Student: The target is a bacterial universal stress protein.

Its sequence is: MFNKILVAYDGSDGAKLALEKVTELAKVTSTVLHLLAVGRIPEYAETVSETEEAREQARSYYSKIMEDAADHLKQRGLSAKIHIDFGKPADTILRIAEDLRVDLLVLGTHPHSALRRRVLGATADKVIDHAHCSVLVVRHAG

The starting minibinder is: RRRRPPVELIRRPDGTWEFEREGRRVPLEDLTQVGDALTYRARLSPTEEVFAQAPIGSAASQQMGEFLISHLEKLEAQ

Tutor: All structures and binding outcomes here are computed rather than measured, with candidates ranked by a model's score for the interface.

Student: What does P46M do to the binder?

Tutor: It is far inferior by the score. P46 sits in a loop and only grazes the target's A141, yet with methionine the binder cannot be placed reliably. Proline's rigidity may hold the loop in shape. The starting sequence remains the working design.

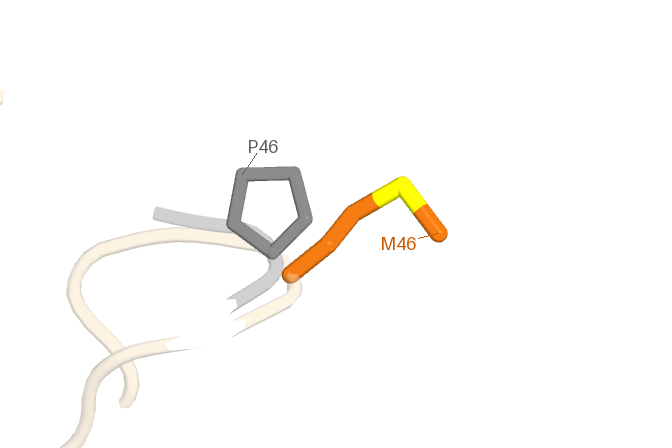
P46M is shown with the old side chain gray and the new one orange; target residues, blue in close-ups, are too distant to appear here. Throughout, dashed lines are the polar contacts of just the one model drawn; the description keeps to bonds found in a majority of the models.

Student: How about E49Y?

Tutor: That candidate is inferior by the score. On binder strand 6, E49 forms a backbone hydrogen bond and a salt bridge with the target's R139, and rests against its A141. Tyrosine keeps the backbone bond and lies against R139, but the lost charge pairing probably costs more than that packing returns.

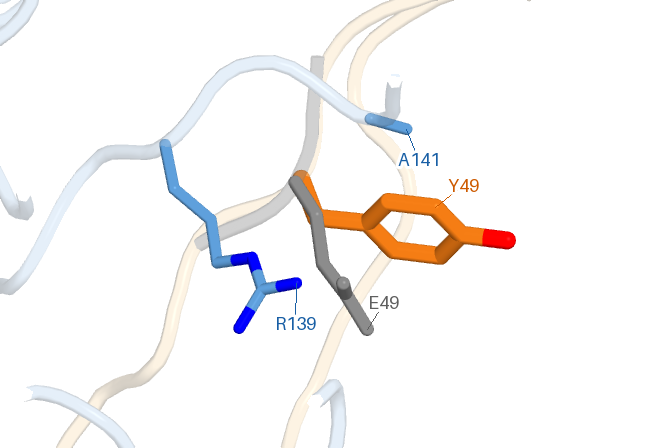
E49Y is shown with target residues R139 and A141.

Student: And R41K?

Tutor: By the score it is far superior, and it becomes the working design. R41, on binder strand 5, puts a positive charge near the target's R139. Lysine is also positive but makes no persistent target contact, so the gain plausibly comes from easing repulsion.

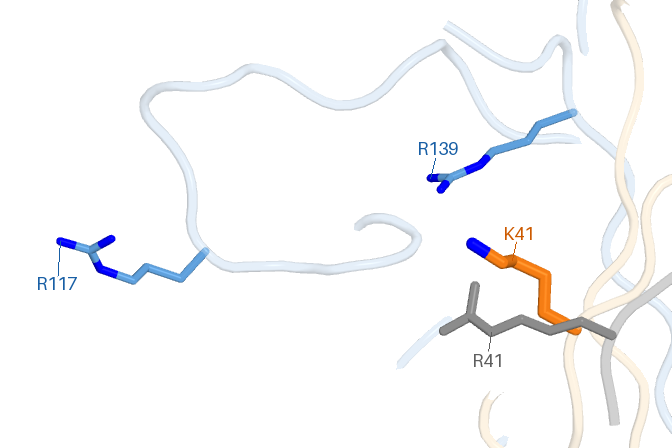
R41K appears with the target's R117 and R139.

Student: What happens with F67I?

Tutor: The result is far inferior by the score. From binder helix 1, F67 lies against K21, E24 and L25 on a target helix. Isoleucine touches the target's F2 and L25, and the binder's M64 loses its contact with F2. A shorter, branched side chain seems unable to cover the helix as the ring does.

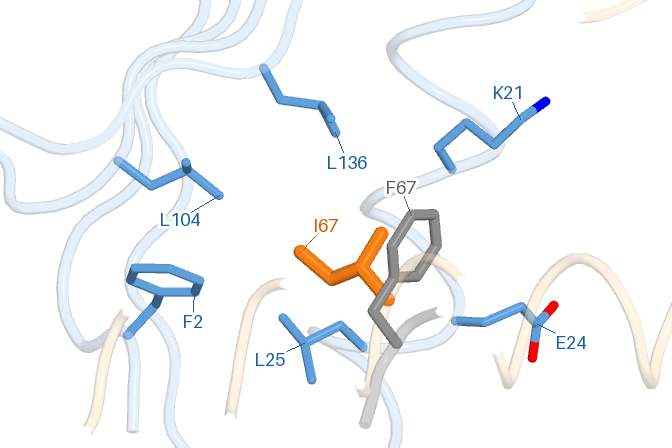
F67I is drawn among target residues including F2, K21, E24 and L25.

Student: How does Q53K fare?

Tutor: It is superior by the score and joins R41K in the working design. On strand 6, Q53 hydrogen-bonds to the target backbone at I128 and pairs backbone to backbone with V135. Lysine keeps both bonds, packs against I128 and adds a bond to the backbone of the target's A131. Its charged tip likely suits these carbonyl oxygens. The gain comes even though binder Q63 loses bonds to target M1 and F2, and binder M64 loses its packing with F2.

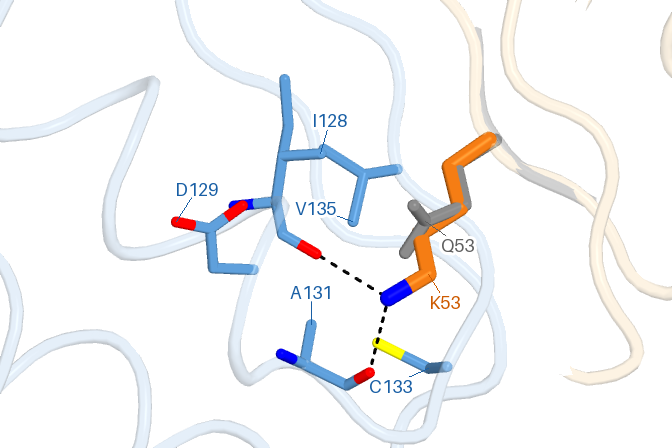
Q53K is shown with the target's I128, D129, A131, C133 and V135.

Student: What about T47V?

Tutor: This mutation is inferior by the score. In the binder's loop, both residues make a backbone bond with the target's A141. Valine adds contact with target H140, and binder Q63 regains its bond to target M1, so the contacts do not explain the decline.

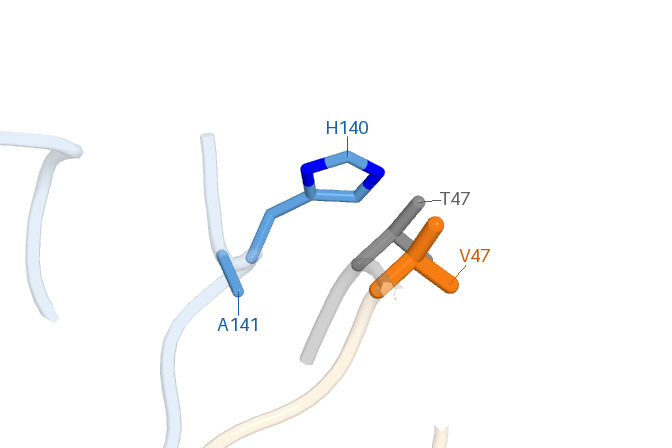
T47V appears beside target residues H140 and A141.

Student: And F67N?

Tutor: Far inferior by the score. In the working design, F67 touches the target's K21, E24, L25 and L136, whereas asparagine reaches only L25. Binder L44 and E48 also lose their packing with target K21 and L17, respectively. New hydrogen bonds elsewhere do not compensate. Together with F67I, this suggests that the site needs a broad hydrophobic face.

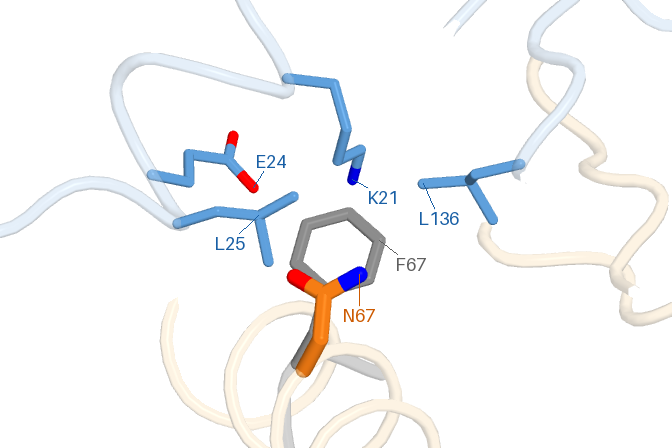
F67N is drawn with the target's K21, E24, L25 and L136.

Student: Where does Q63F land?

Tutor: It comes out inferior by the score. Q63, on binder helix 1, rests against the target's M1 and F2. Phenylalanine keeps these and extends to target L25 and T29, but binder F67 loses contact with target E24. The new ring may disturb its neighbor's fit.

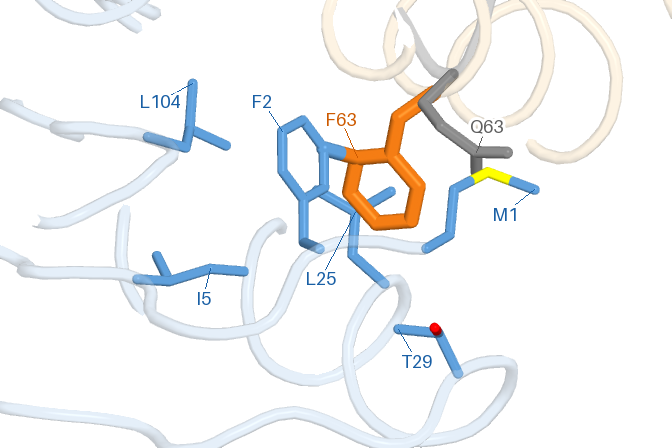
Q63F is shown among target residues including M1, F2, L25 and T29.

Student: What does P55S do?

Tutor: The score is about level, so the working design keeps proline. Either residue at this strand 6 position only brushes the target's S134, leaving little contact to gain or lose.

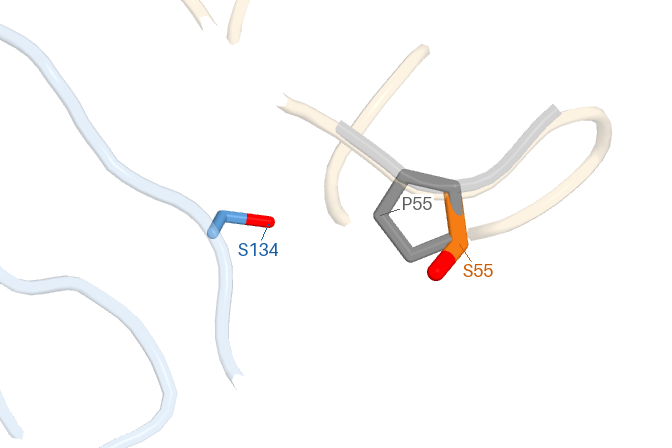
P55S appears beside the target's S134.

Student: How about Q63Y?

Tutor: It is comparable by the score and is not carried forward. Like glutamine, tyrosine lies against the target's M1 and F2, and it adds a hydrogen bond to the M1 backbone. An aromatic ring can therefore be tolerated here, though neither ring brings an advantage.

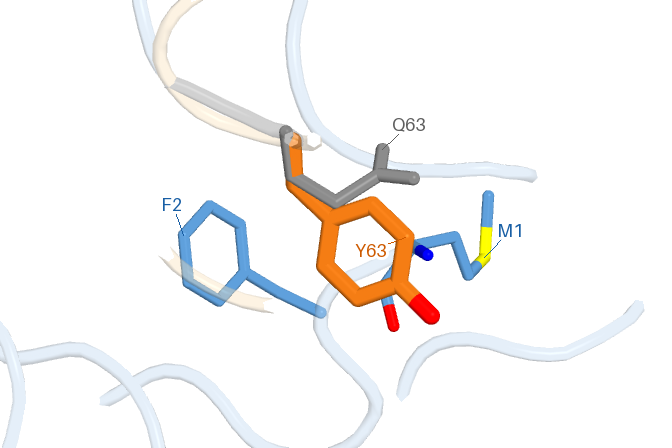
Q63Y is drawn with target residues M1 and F2.

Student: And V50M?

Tutor: The score hardly moves, and valine stays. From strand 6, V50 packs against the target's L136 and V138. Methionine retains only L136, while binder M64 gains contact with that same residue. One hydrophobic arrangement appears to stand in for another.

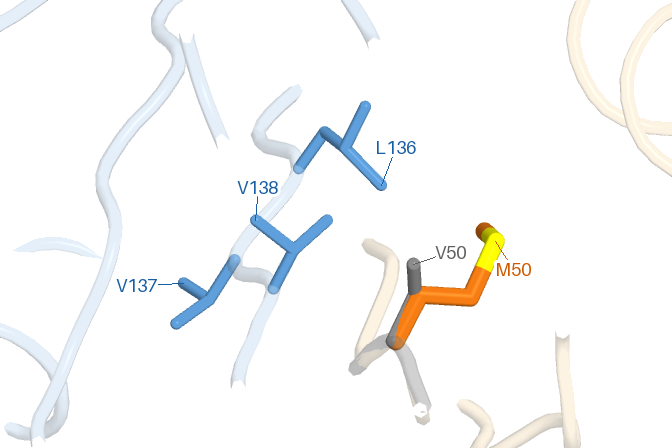
V50M is shown with the target's L136, V137 and V138.

Student: What comes of F51L?

Tutor: It roughly ties by the score, so F51 remains. This strand 6 residue touches the target's L120 and shares a backbone bond with its V137. Leucine preserves both and also reaches target I128, suggesting that the ring is not essential.

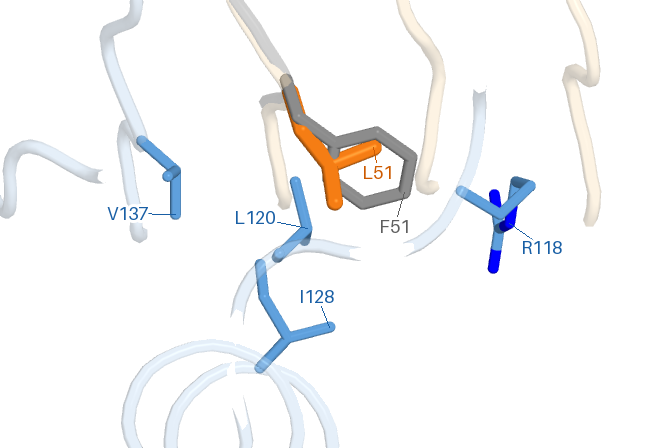
F51L appears with target residues R118, L120, I128 and V137.

Student: How does M64F compare?

Tutor: This candidate is superior by the score. On binder helix 1, M64 only skims the target's F2, L104, S134, V135 and L136. Phenylalanine settles against F2, L104, S134 and L136, probably filling a largely hydrophobic space that methionine leaves loose. The working design now carries R41K/Q53K/M64F.

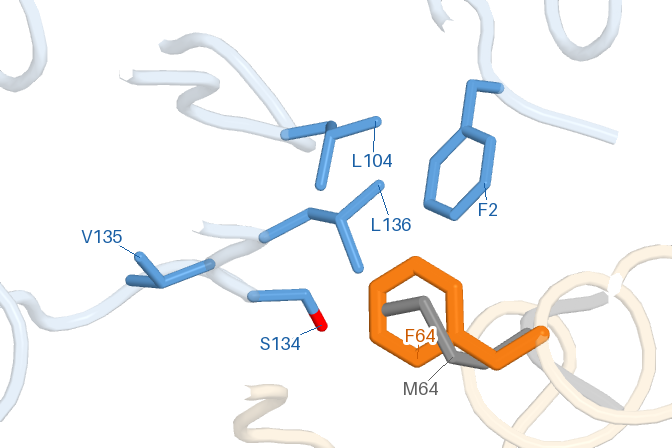
M64F is drawn with the target's F2, L104, S134, V135 and L136.

Student: What about L44W?

Tutor: By the score, it is far inferior. At this strand 5 position, leucine and tryptophan both lean on the target's K21. With tryptophan, however, binder H71 loses its packing with target K21 and E24, and binder K74 loses its salt bridge to E24. The bulky ring may unsettle the way the binder's helix meets the target.

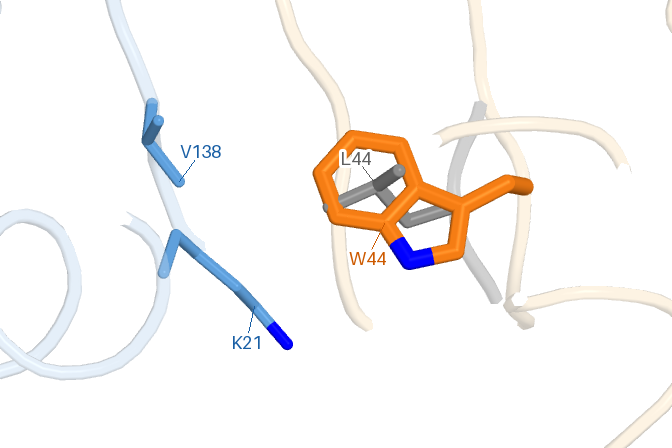
L44W is shown with target residues K21 and V138.

Student: And H71S?

Tutor: It is about even by the score, and histidine is retained. H71, on helix 1, packs against the target's K21 and E24 and hydrogen-bonds to E24, while serine scarcely reaches E24. Those contacts seem dispensable, so their loss alone is unlikely to account for the L44W result.

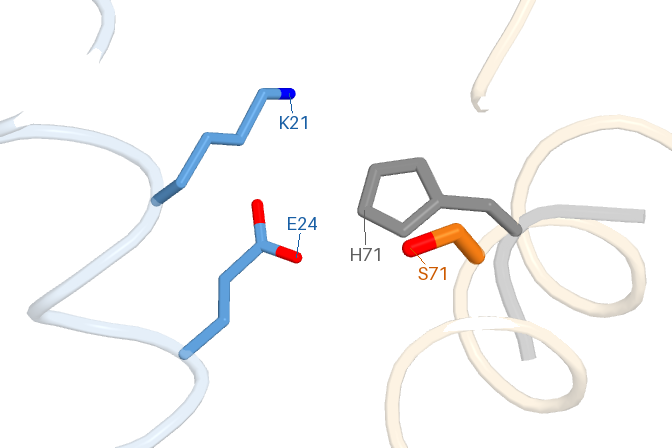
H71S appears beside the target's K21 and E24.

Student: What happens with V50E?

Tutor: That mutation is far inferior by the score. Valine sits against the target's L136 and V138, but with glutamate no dependable binding arrangement is predicted. Since methionine is tolerated, the likely problem is the cost of burying a charge against hydrophobic side chains.

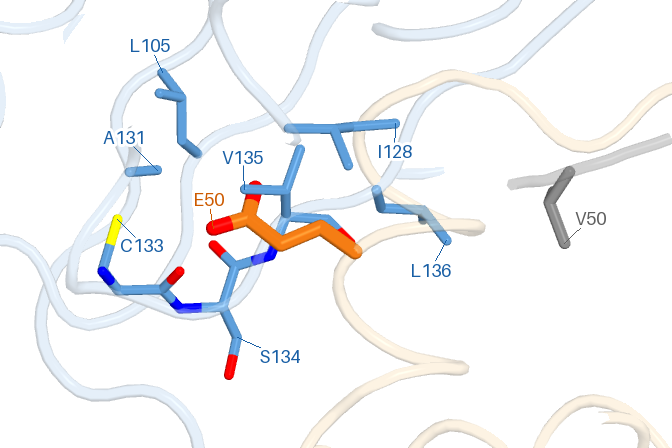
V50E is laid onto the working design's pose, with target residues including L105, I128, V135 and L136.

Student: How does K53Q fare?

Tutor: Restoring glutamine is inferior by the score, so lysine stays. Glutamine keeps the contacts with the target's I128 and V135 but loses the bond to the A131 backbone, and binder H71 no longer packs against target K21. This supports the inference that lysine's extra bond helps, now with F64 present too.

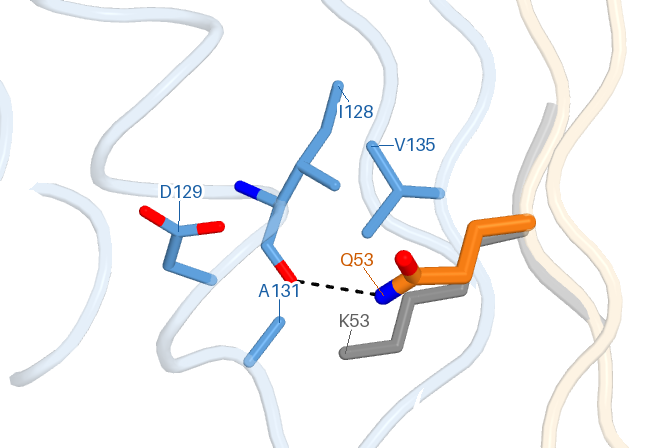
K53Q is drawn with target residues I128, D129, A131 and V135.

Student: And F51I?

Tutor: The score is essentially unchanged, and the working design keeps F51, which here touches the target's L120 and R139. Isoleucine contacts target R118, L120 and I128 and preserves the backbone bond with V137, while binder K41 comes near the like charge of R139. As with leucine, another hydrophobic side chain seems sufficient.

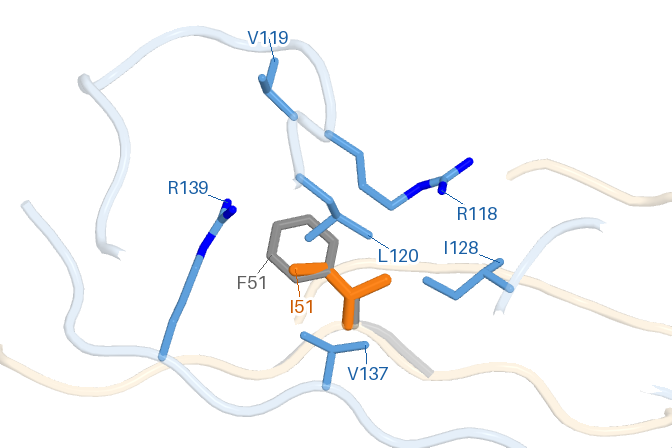
F51I is shown among target residues including R118, L120, I128, V137 and R139.

Student: Which candidate is best overall?

Tutor: The one carrying R41K/Q53K/M64F, which is far superior to the start by the score and has a confidently predicted interface.

Its sequence is: RRRRPPVELIRRPDGTWEFEREGRRVPLEDLTQVGDALTYKARLSPTEEVFAKAPIGSAASQQFGEFLISHLEKLEAQ

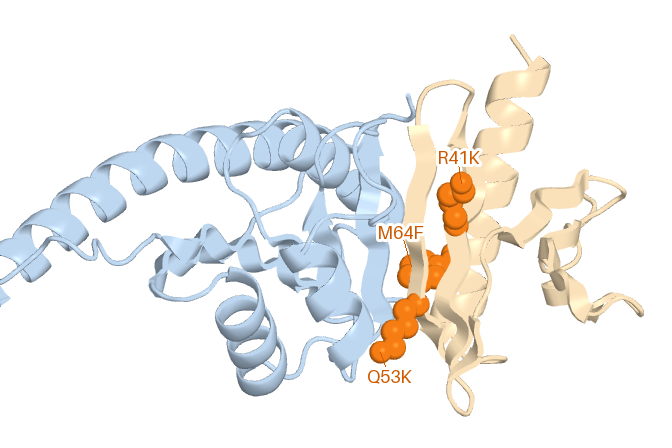
The final complex is shown with the target pale blue, the binder pale orange and the side chains that differ from the start as orange spheres.

Student: What does this target want from a binder?

Tutor: The predictions favor a binder strand that pairs with the target's strand, with binder positions 49, 51 and 53 making backbone bonds to target R139, V137 and V135. Along it, they favor glutamate at 49 for the salt bridge, hydrophobic side chains at 50 and 51, and lysine at 53 to reach the target backbone at I128 and A131. Nearby, at binder position 41, lysine is preferred to arginine.

On the binder's helix, they favor phenylalanine at 64, against the target's F2, L104 and L136, and at 67, across its K21, E24 and L25. Binder positions 55 and 71 tolerate serine, and 63 accepts tyrosine but fares worse with phenylalanine.

They argue against an acidic residue at binder position 50, a smaller side chain at 67, tryptophan's bulk at 44 and giving up the charge at 49. In the binder's loop, they favor keeping P46 and T47, even though the proline hardly meets the target.